User: The target is dynein light chain roadblock: MAQEVEETMKRIQSHKGVVGTIVVNAEGIPIKSTLDNTTTVQYAGLISQLSDKARSVVRDLDPTNDLTFLRIRSKKHEIMVAPDKEFILIVVQNPVD
The starting minibinder is: MTPREYVDAIIEAAERGDLEEMKRLINEAEARYGDDDEEEEIDIYMLDVRLLDMELIIMLARQ

Structure prediction before any mutation:
């Protein structure tokens, strides 16, 4: 498991503008990351909470729907979040022009 | 194709910059394997397909 995902994370990390890539489990615990531990834990916890809320919003608006992707653009970064059944995939990158 | 074969093909398309083929393969893999709620174990290759989908989004945004 870890090697296949790690290879893809390494390739994602090599793209210009990518700051980091994090894989988080369903409990919000980081499993793999290209960032330092402190940053990883901070993103994992905050993004897991936000993703849970975003999922709730989507399902409250339409119970037959489900969140598949969340983009957060800020002044300094864009955070891409892809919830999977048992994982949350997080990529942090510089904003796209 | 199996999930592993999809991963290999998508990576090959990414390496040659064929973004249309990446998108086609990702969509096909997700249509075939992506909504199986009955699986109790993680398919690591389908997790990898979802990471490759994020990579495609990055690559498209950088064009």
């Amino acid at each position: 498991m870890a090697q296949e995902v790690e290879e893809t994370m390494k390739r994602i990390q090599s793209h210009k503008g990518v700051v980091g890539t994090i894989v988080v489990n369903a409990e919000g615990i980081p499993i793999k990351s290209t960032l330092d531990n402190t940053t990883t834990v901070q993103y994992a916890g905050l993004i897991s909470q936000l993703s849970d809320k975003a999922r709730s919003v989507v399902r409250d608006l339409d119970p037959t729907n489900d969140l598949t992707f969340l983009r957060i653009r800020s002044k300094k970064h864009e955070i891409m979040v892809a919830p999977d059944k048992e994982f949350i995939l997080i990529v942090v990158q510089n904003p796209v022009d | 194709m199996t999930p592993r074969e999809y991963v290999d093909a998508i990576i090959e398309a990414a390496e040659r910059g064929d973004l249309e083929e990446m998108k086609r393969l990702i969509n096909e893999a997700e249509a075939r394997y992506g909504d199986d709620d009955e699986e109790e174990e993680i398919d690591i290759y389908m997790l990898d397909v979802r990471l490759l989908d994020m990579e495609l989004i990055i690559m498209l945004a950088r064009q």
Where do they meet?

Expert: The binder's third helix lies across a target helix, carrying E4, V5, T8, R11 and I12, and a sheet, carrying M80, A82, L89 and V91. Target loops around H15 and D84 border the site. All structures and outcomes here are computed estimates, and none has been measured. Each variant is compared with the parent sequence, the best design so far.

User: Binder D43, in helix 3, has no steady target contact. True or false: D43V is predicted to outperform the parent sequence.

Expert: False, it is predicted to bind far worse. The variant cannot be placed reliably on the target, so contacts offer no explanation. D43 stays.

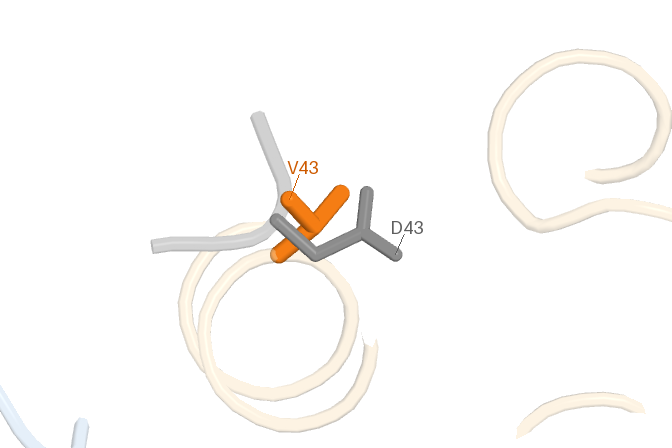
D43V laid onto the parent's pose, with the old side chain gray and the new one orange; target residues, blue in close-ups, are too distant to draw. These views use one predicted model apiece and draw its polar contacts as dashes; some don't hold up in repeat predictions, and the text doesn't count them.

User: Binder D48, also in helix 3, touches target E4 and hydrogen-bonds to T8. Is D48I likely to strengthen predicted binding?

Expert: Yes, greatly. I48 gives up the hydrogen bond but rests against target E4, V5 and T8. It probably helps by covering nonpolar surface and removing a negative charge beside E4. D48I is carried forward.

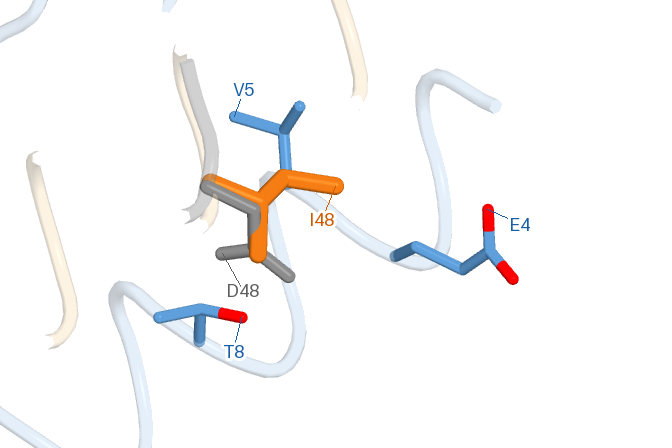
D48I with target E4, V5 and T8.

User: Binder E15 in helix 1 pairs with target R11, loop residue D37 pairs with K85, and A61 in helix 3 grazes V96. Tighter or looser predicted binding after E15D, D37Y and A61D?

Expert: Tighter in the model, and all three are kept. D15 retains the R11 salt bridge, Y37 has no steady contact, and D61 meets target V96 and pairs with R71, despite nearby E78. The new salt bridge may contribute, but the three effects cannot be separated.

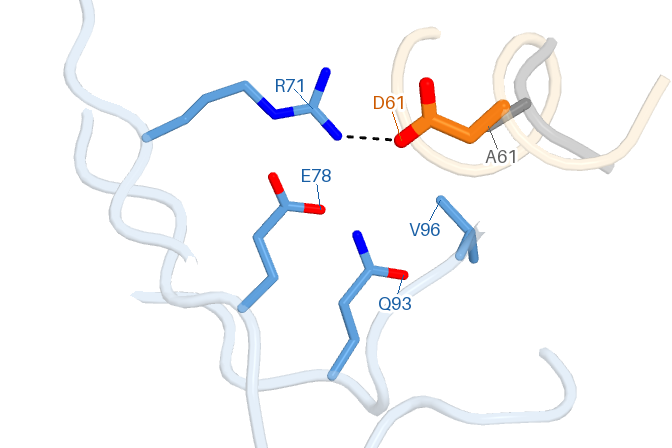
A61D with target R71, E78, Q93 and V96.

User: Binder I44 in helix 3 touches target M1. Suppose someone swaps in I44V. Would that be an upgrade?

Expert: No, the prediction is more of a wash. Valine still reaches M1, so the extra carbon seems dispensable, although binder Y45 loses a hydrogen bond to target E4. I44 stays.

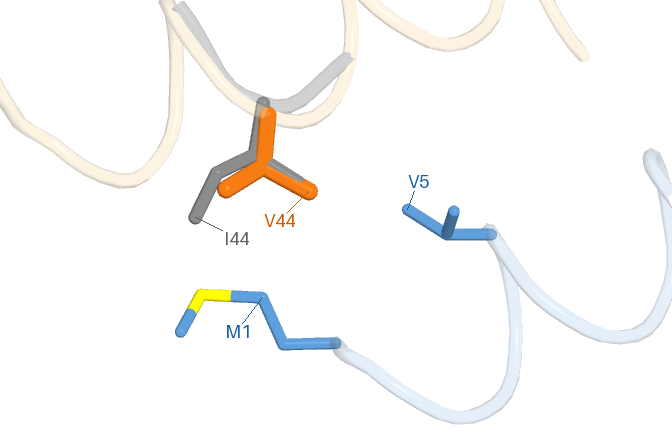
I44V with target M1 and V5.

User: Binder D15 pairs with target R11, loop residue G34 brushes K85, and R62, ending helix 3, hydrogen-bonds to Q93 and the K16 backbone. Following D15F, G34N and R62K, how does the binder compare?

Expert: It is predicted to bind far worse and is dropped. F15 loses the salt bridge, N34 remains marginal, and K62 holds K16 but misses Q93. Either lost polar link could contribute.

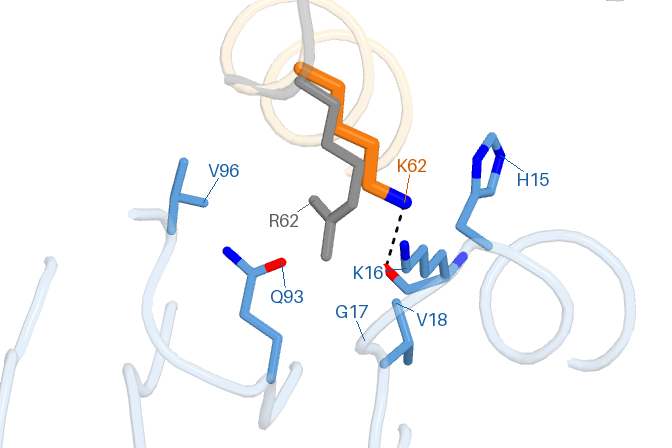
R62K with target H15, K16, Q93 and V96.

User: Binder loop residue D35 grazes target K85, and I48 covers E4, V5 and T8. Binder E55, in helix 3, touches target I12, pairs with R11 and hydrogen-bonds to H15. True or false: D35Y with I48H and E55L would outperform the parent sequence.

Expert: False, it is expected to underperform, so none is kept. Y35 just reaches target T68, while H48 keeps its neighbours and hydrogen-bonds to T8. L55 lies against R11 and I12 without either polar bond, a plausible cost that is not isolated here.

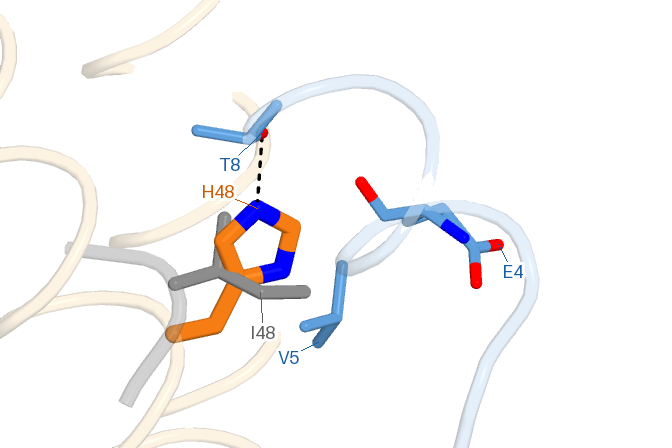
I48H with target E4, V5 and T8.

User: Binder L51, midway along helix 3, sits against target T8, I12 and L89. Is L51I likely to strengthen modelled binding?

Expert: No, it is predicted to weaken it, and L51 stays. Isoleucine touches the same three residues, though binder E55 loses contact with I12. Branching nearer the backbone may fit less well, but the contacts say little.

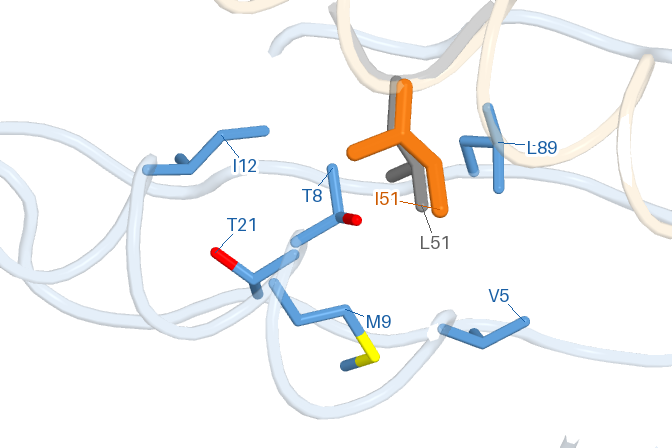
L51I with target T8, I12, L89 and their neighbours.

User: Binder I11 in helix 1 only skims target R11. Tighter or looser predicted binding after I11A?

Expert: Neither, really. Alanine also skims R11, which suggests that bulk here adds little to the interface. The parent sequence keeps I11.

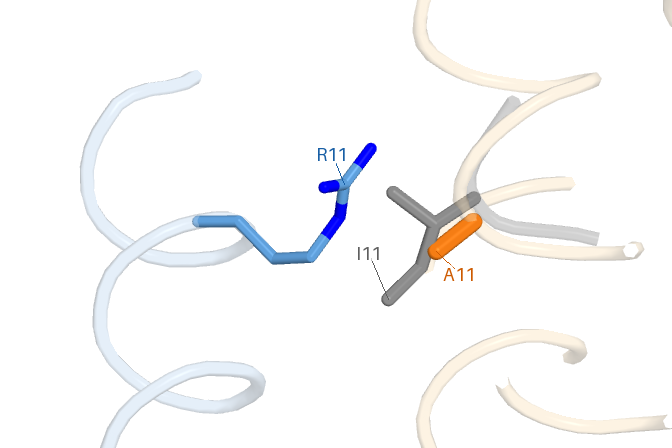
I11A with target R11.

User: Binder E55 contacts target R11, I12 and H15. Would swapping in E55S alone be an upgrade?

Expert: No, a large predicted downgrade. Serine keeps the H15 hydrogen bond but loses R11 and I12. Glutamate's reach and negative charge probably matter here, and it stays.

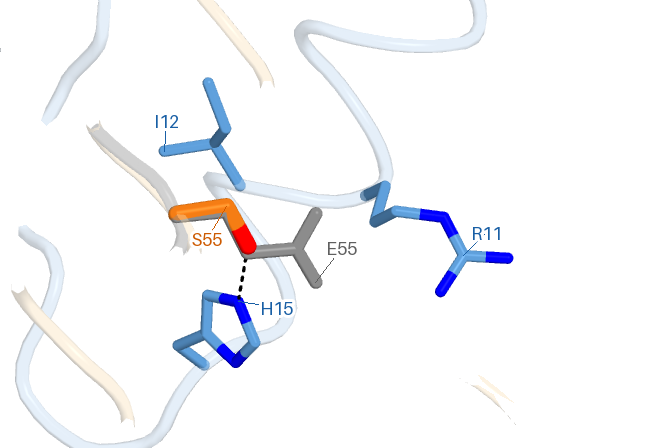
E55S with target R11, I12 and H15.

User: Binder R50 in helix 3 lies against target D84 and L89 and hydrogen-bonds to the T68 backbone. Following R50I, how does the binder compare?

Expert: Its computed binding is far worse. I50 scarcely reaches D84 and loses the other contacts. A short nonpolar side chain seems ill suited to this acidic edge, so R50 stays.

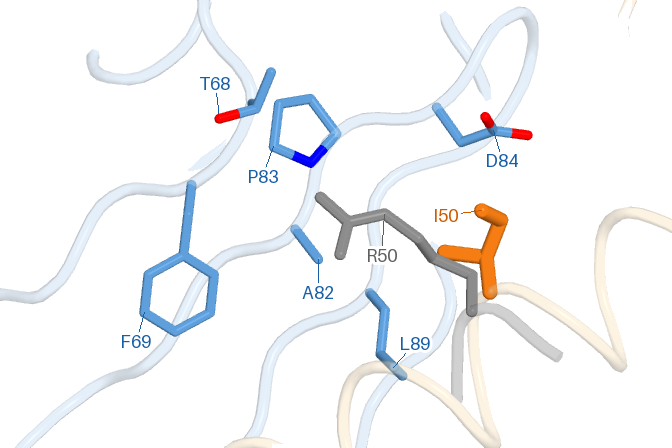
R50I with target T68, D84, L89 and their neighbours.

User: In the current parent sequence, binder D43 touches target K85. True or false: D43V would outperform this parent.

Expert: True, it is predicted to bind better and is carried forward. V43 settles against target E86 and F87, while binder L47 gains V5 and V23 and binder Y37 gains E86. Nonpolar packing probably suits this spot. The same substitution fares far worse in the starting design, so its value appears to depend on the intervening changes.

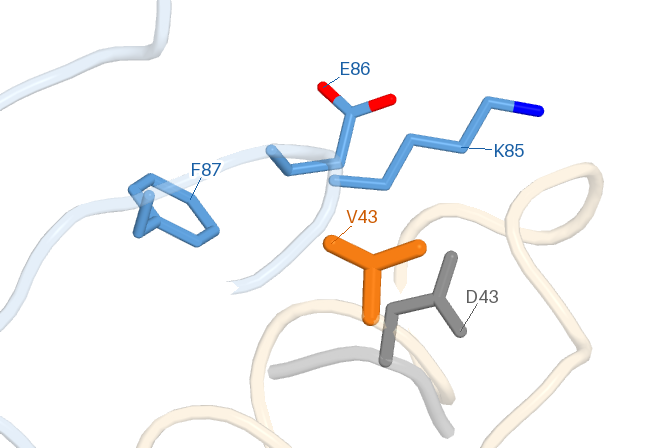
D43V with target K85, E86 and F87.

User: Binder Y37 touches target K85 and E86, and binder E55 bonds to R11 and H15. Binder M54, in helix 3, spans target F69, M80, A82, L89 and V91. Tighter or looser predicted binding after Y37D, M54Y and E55Q?

Expert: Much looser in the model, so all are dropped. D37 puts a like charge near E86, Y54 retains only A82 and L89, and Q55 trades the R11 salt bridge for a hydrogen bond. A rigid ring may follow the sheet less well than flexible methionine, but any of the three could hurt.

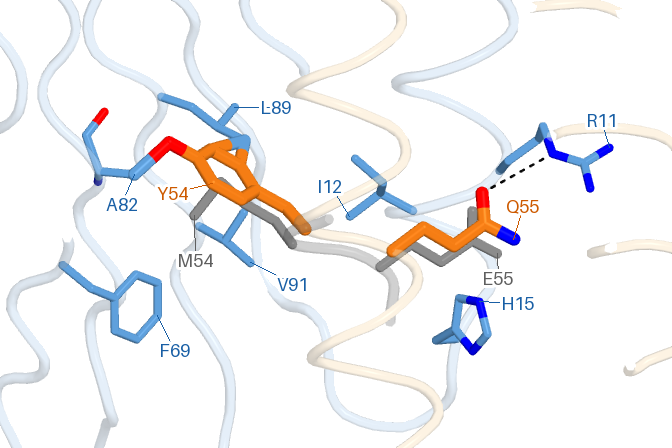
M54Y and E55Q with target R11, H15, F69, A82, L89 and V91.

User: Binder V43 rests on target E86 and F87. Suppose V43I goes in. Is that an upgrade?

Expert: No, the prediction is about even. Isoleucine touches the same pair, so the added bulk seems tolerated without benefit. V43 stays.

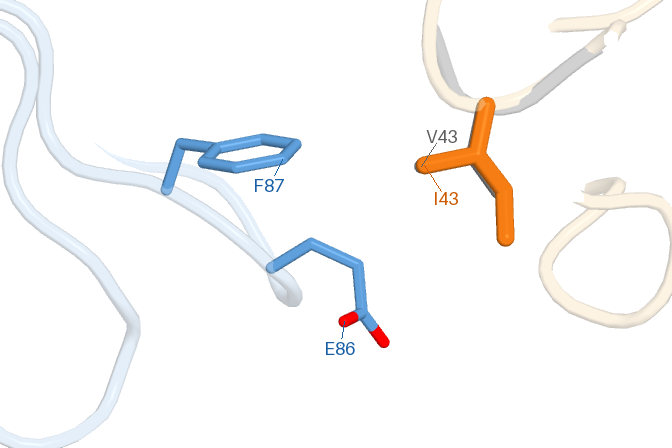
V43I with target E86 and F87.

User: Binder Y37 touches target K85 and E86, I48 covers E4, V5 and T8, and R62 bonds to K16 and Q93. How does the binder compare following Y37D, I48D and R62N?

Expert: It is expected to bind far worse, and the parent sequence stands. D37 pairs with K85, but D48, though hydrogen-bonded to T8, brings negative charge beside E4, and N62 loses both hydrogen bonds. Those costs plausibly outweigh the salt bridge.

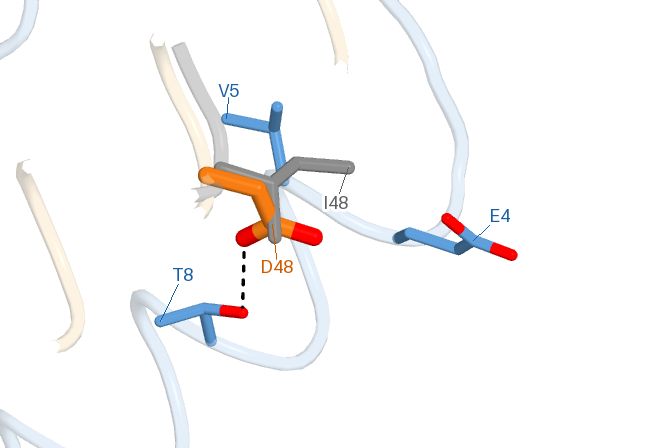
I48D with target E4, V5 and T8.

User: Binder D61 pairs with target R71, close to E78. Is D61G likely to strengthen predicted binding?

Expert: No, it probably weakens it, so D61 stays. Glycine makes no steady contact, and binder R62 loses its bond to target Q93. Both the missing salt bridge and a floppier helix end could contribute.

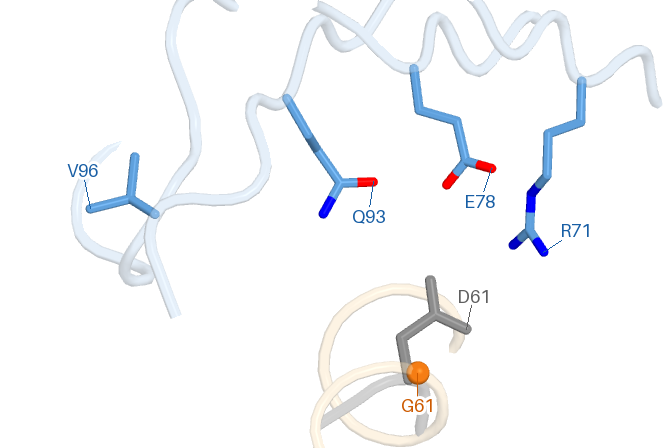
D61G with target R71, E78, Q93 and V96.

User: Binder I58 in helix 3 nestles against target H15 and M80. Tighter or looser modelled binding after I58V?

Expert: Much looser, by the prediction. Valine keeps H15 but falls short of M80, and binder Y45 and I48 lose contacts with target E4 and T8, respectively. That one carbon may help seat the whole helix. I58 stays.

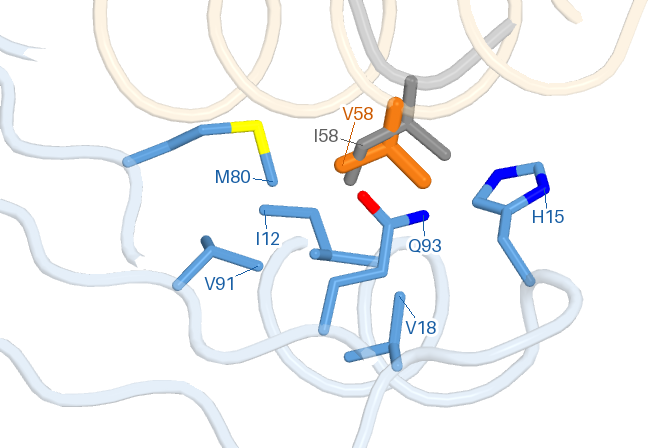
I58V with target H15, M80 and their neighbours.

User: Binder L47 in helix 3 contacts target V5, V23, F87 and L89, R50 pairs with D84, and R62 bonds to K16 and Q93. Would L47W, R50N and R62W together be an upgrade?

Expert: No, a large predicted downgrade, and none is kept. W47 loses L89, and N50 offers D84 only a hydrogen bond. W62 keeps both bonds and adds packing, so the other two are likelier causes, though neither is isolated.

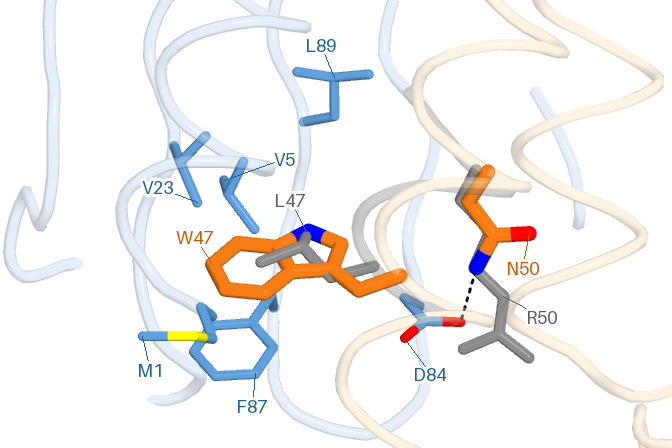
L47W and R50N with target V5, V23, D84, F87 and L89.

User: Binder I48 covers target E4, V5 and T8, while R50 holds D84 and R62 holds K16 and Q93. Following I48L, R50K and R62E, how does the binder compare?

Expert: It is predicted to bind worse and is set aside. L48 loses T8, K50 preserves the salt bridge, and E62 exchanges both hydrogen bonds for one to target H15. Binder Y45 also loses target E4. The cost may be shared.

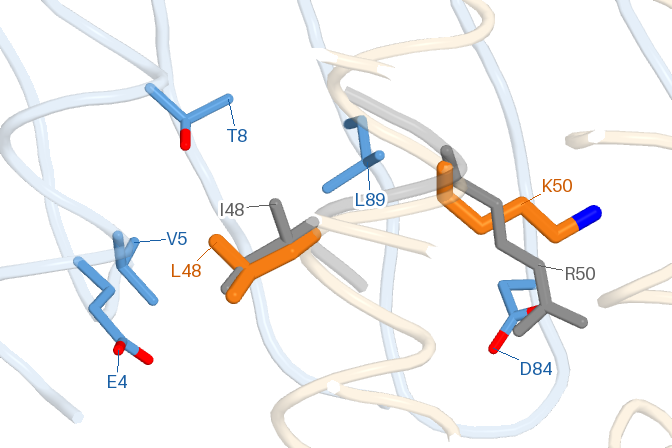
I48L and R50K with target E4, V5, T8, D84 and L89.

User: Which design ranks best overall?

Expert: The one carrying E15D, D37Y, D43V, D48I and A61D, which has a confidently modelled interface and is predicted to bind far better than the start: MTPREYVDAIIEAADRGDLEEMKRLINEAEARYGDDYEEEEIVIYMLIVRLLDMELIIMLDRQ

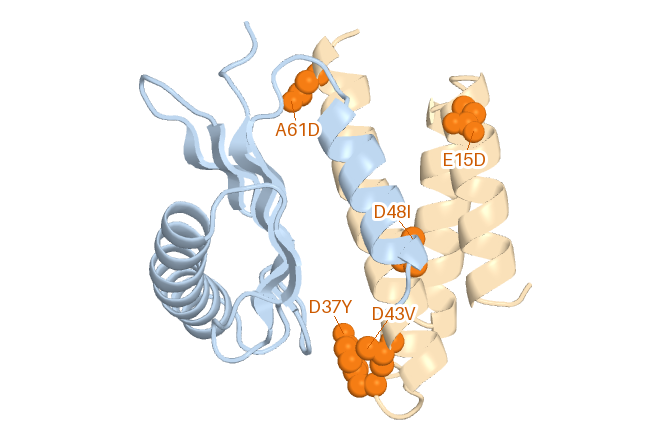
The final complex, with the target pale blue, the binder pale orange and side chains that differ from the start as orange spheres.

User: What does this target want from a binder?

Expert: The predictions favor a helix with a closely fitted nonpolar face. Binder L47, I48 and L51 cover the target helix and neighbouring strands, M54 spreads over the sheet, and I58 reaches M80. Valine or isoleucine suits binder position 43 beside target F87, with the other retained substitutions in place.

Around that face, they favor charged side chains with polar partners: binder R50 with target D84, E55 with R11 and H15, and D61 with R71. Binder R62 and an acid at position 15 also look useful, though only combined substitutions support them. Binder positions 11 and 44 tolerate trimming.

They disfavor an acid at binder position 48, short uncharged side chains at 50 or 55, and glycine at 61. Even conservative changes in the nonpolar face, such as L51I and I58V, are predicted to weaken binding.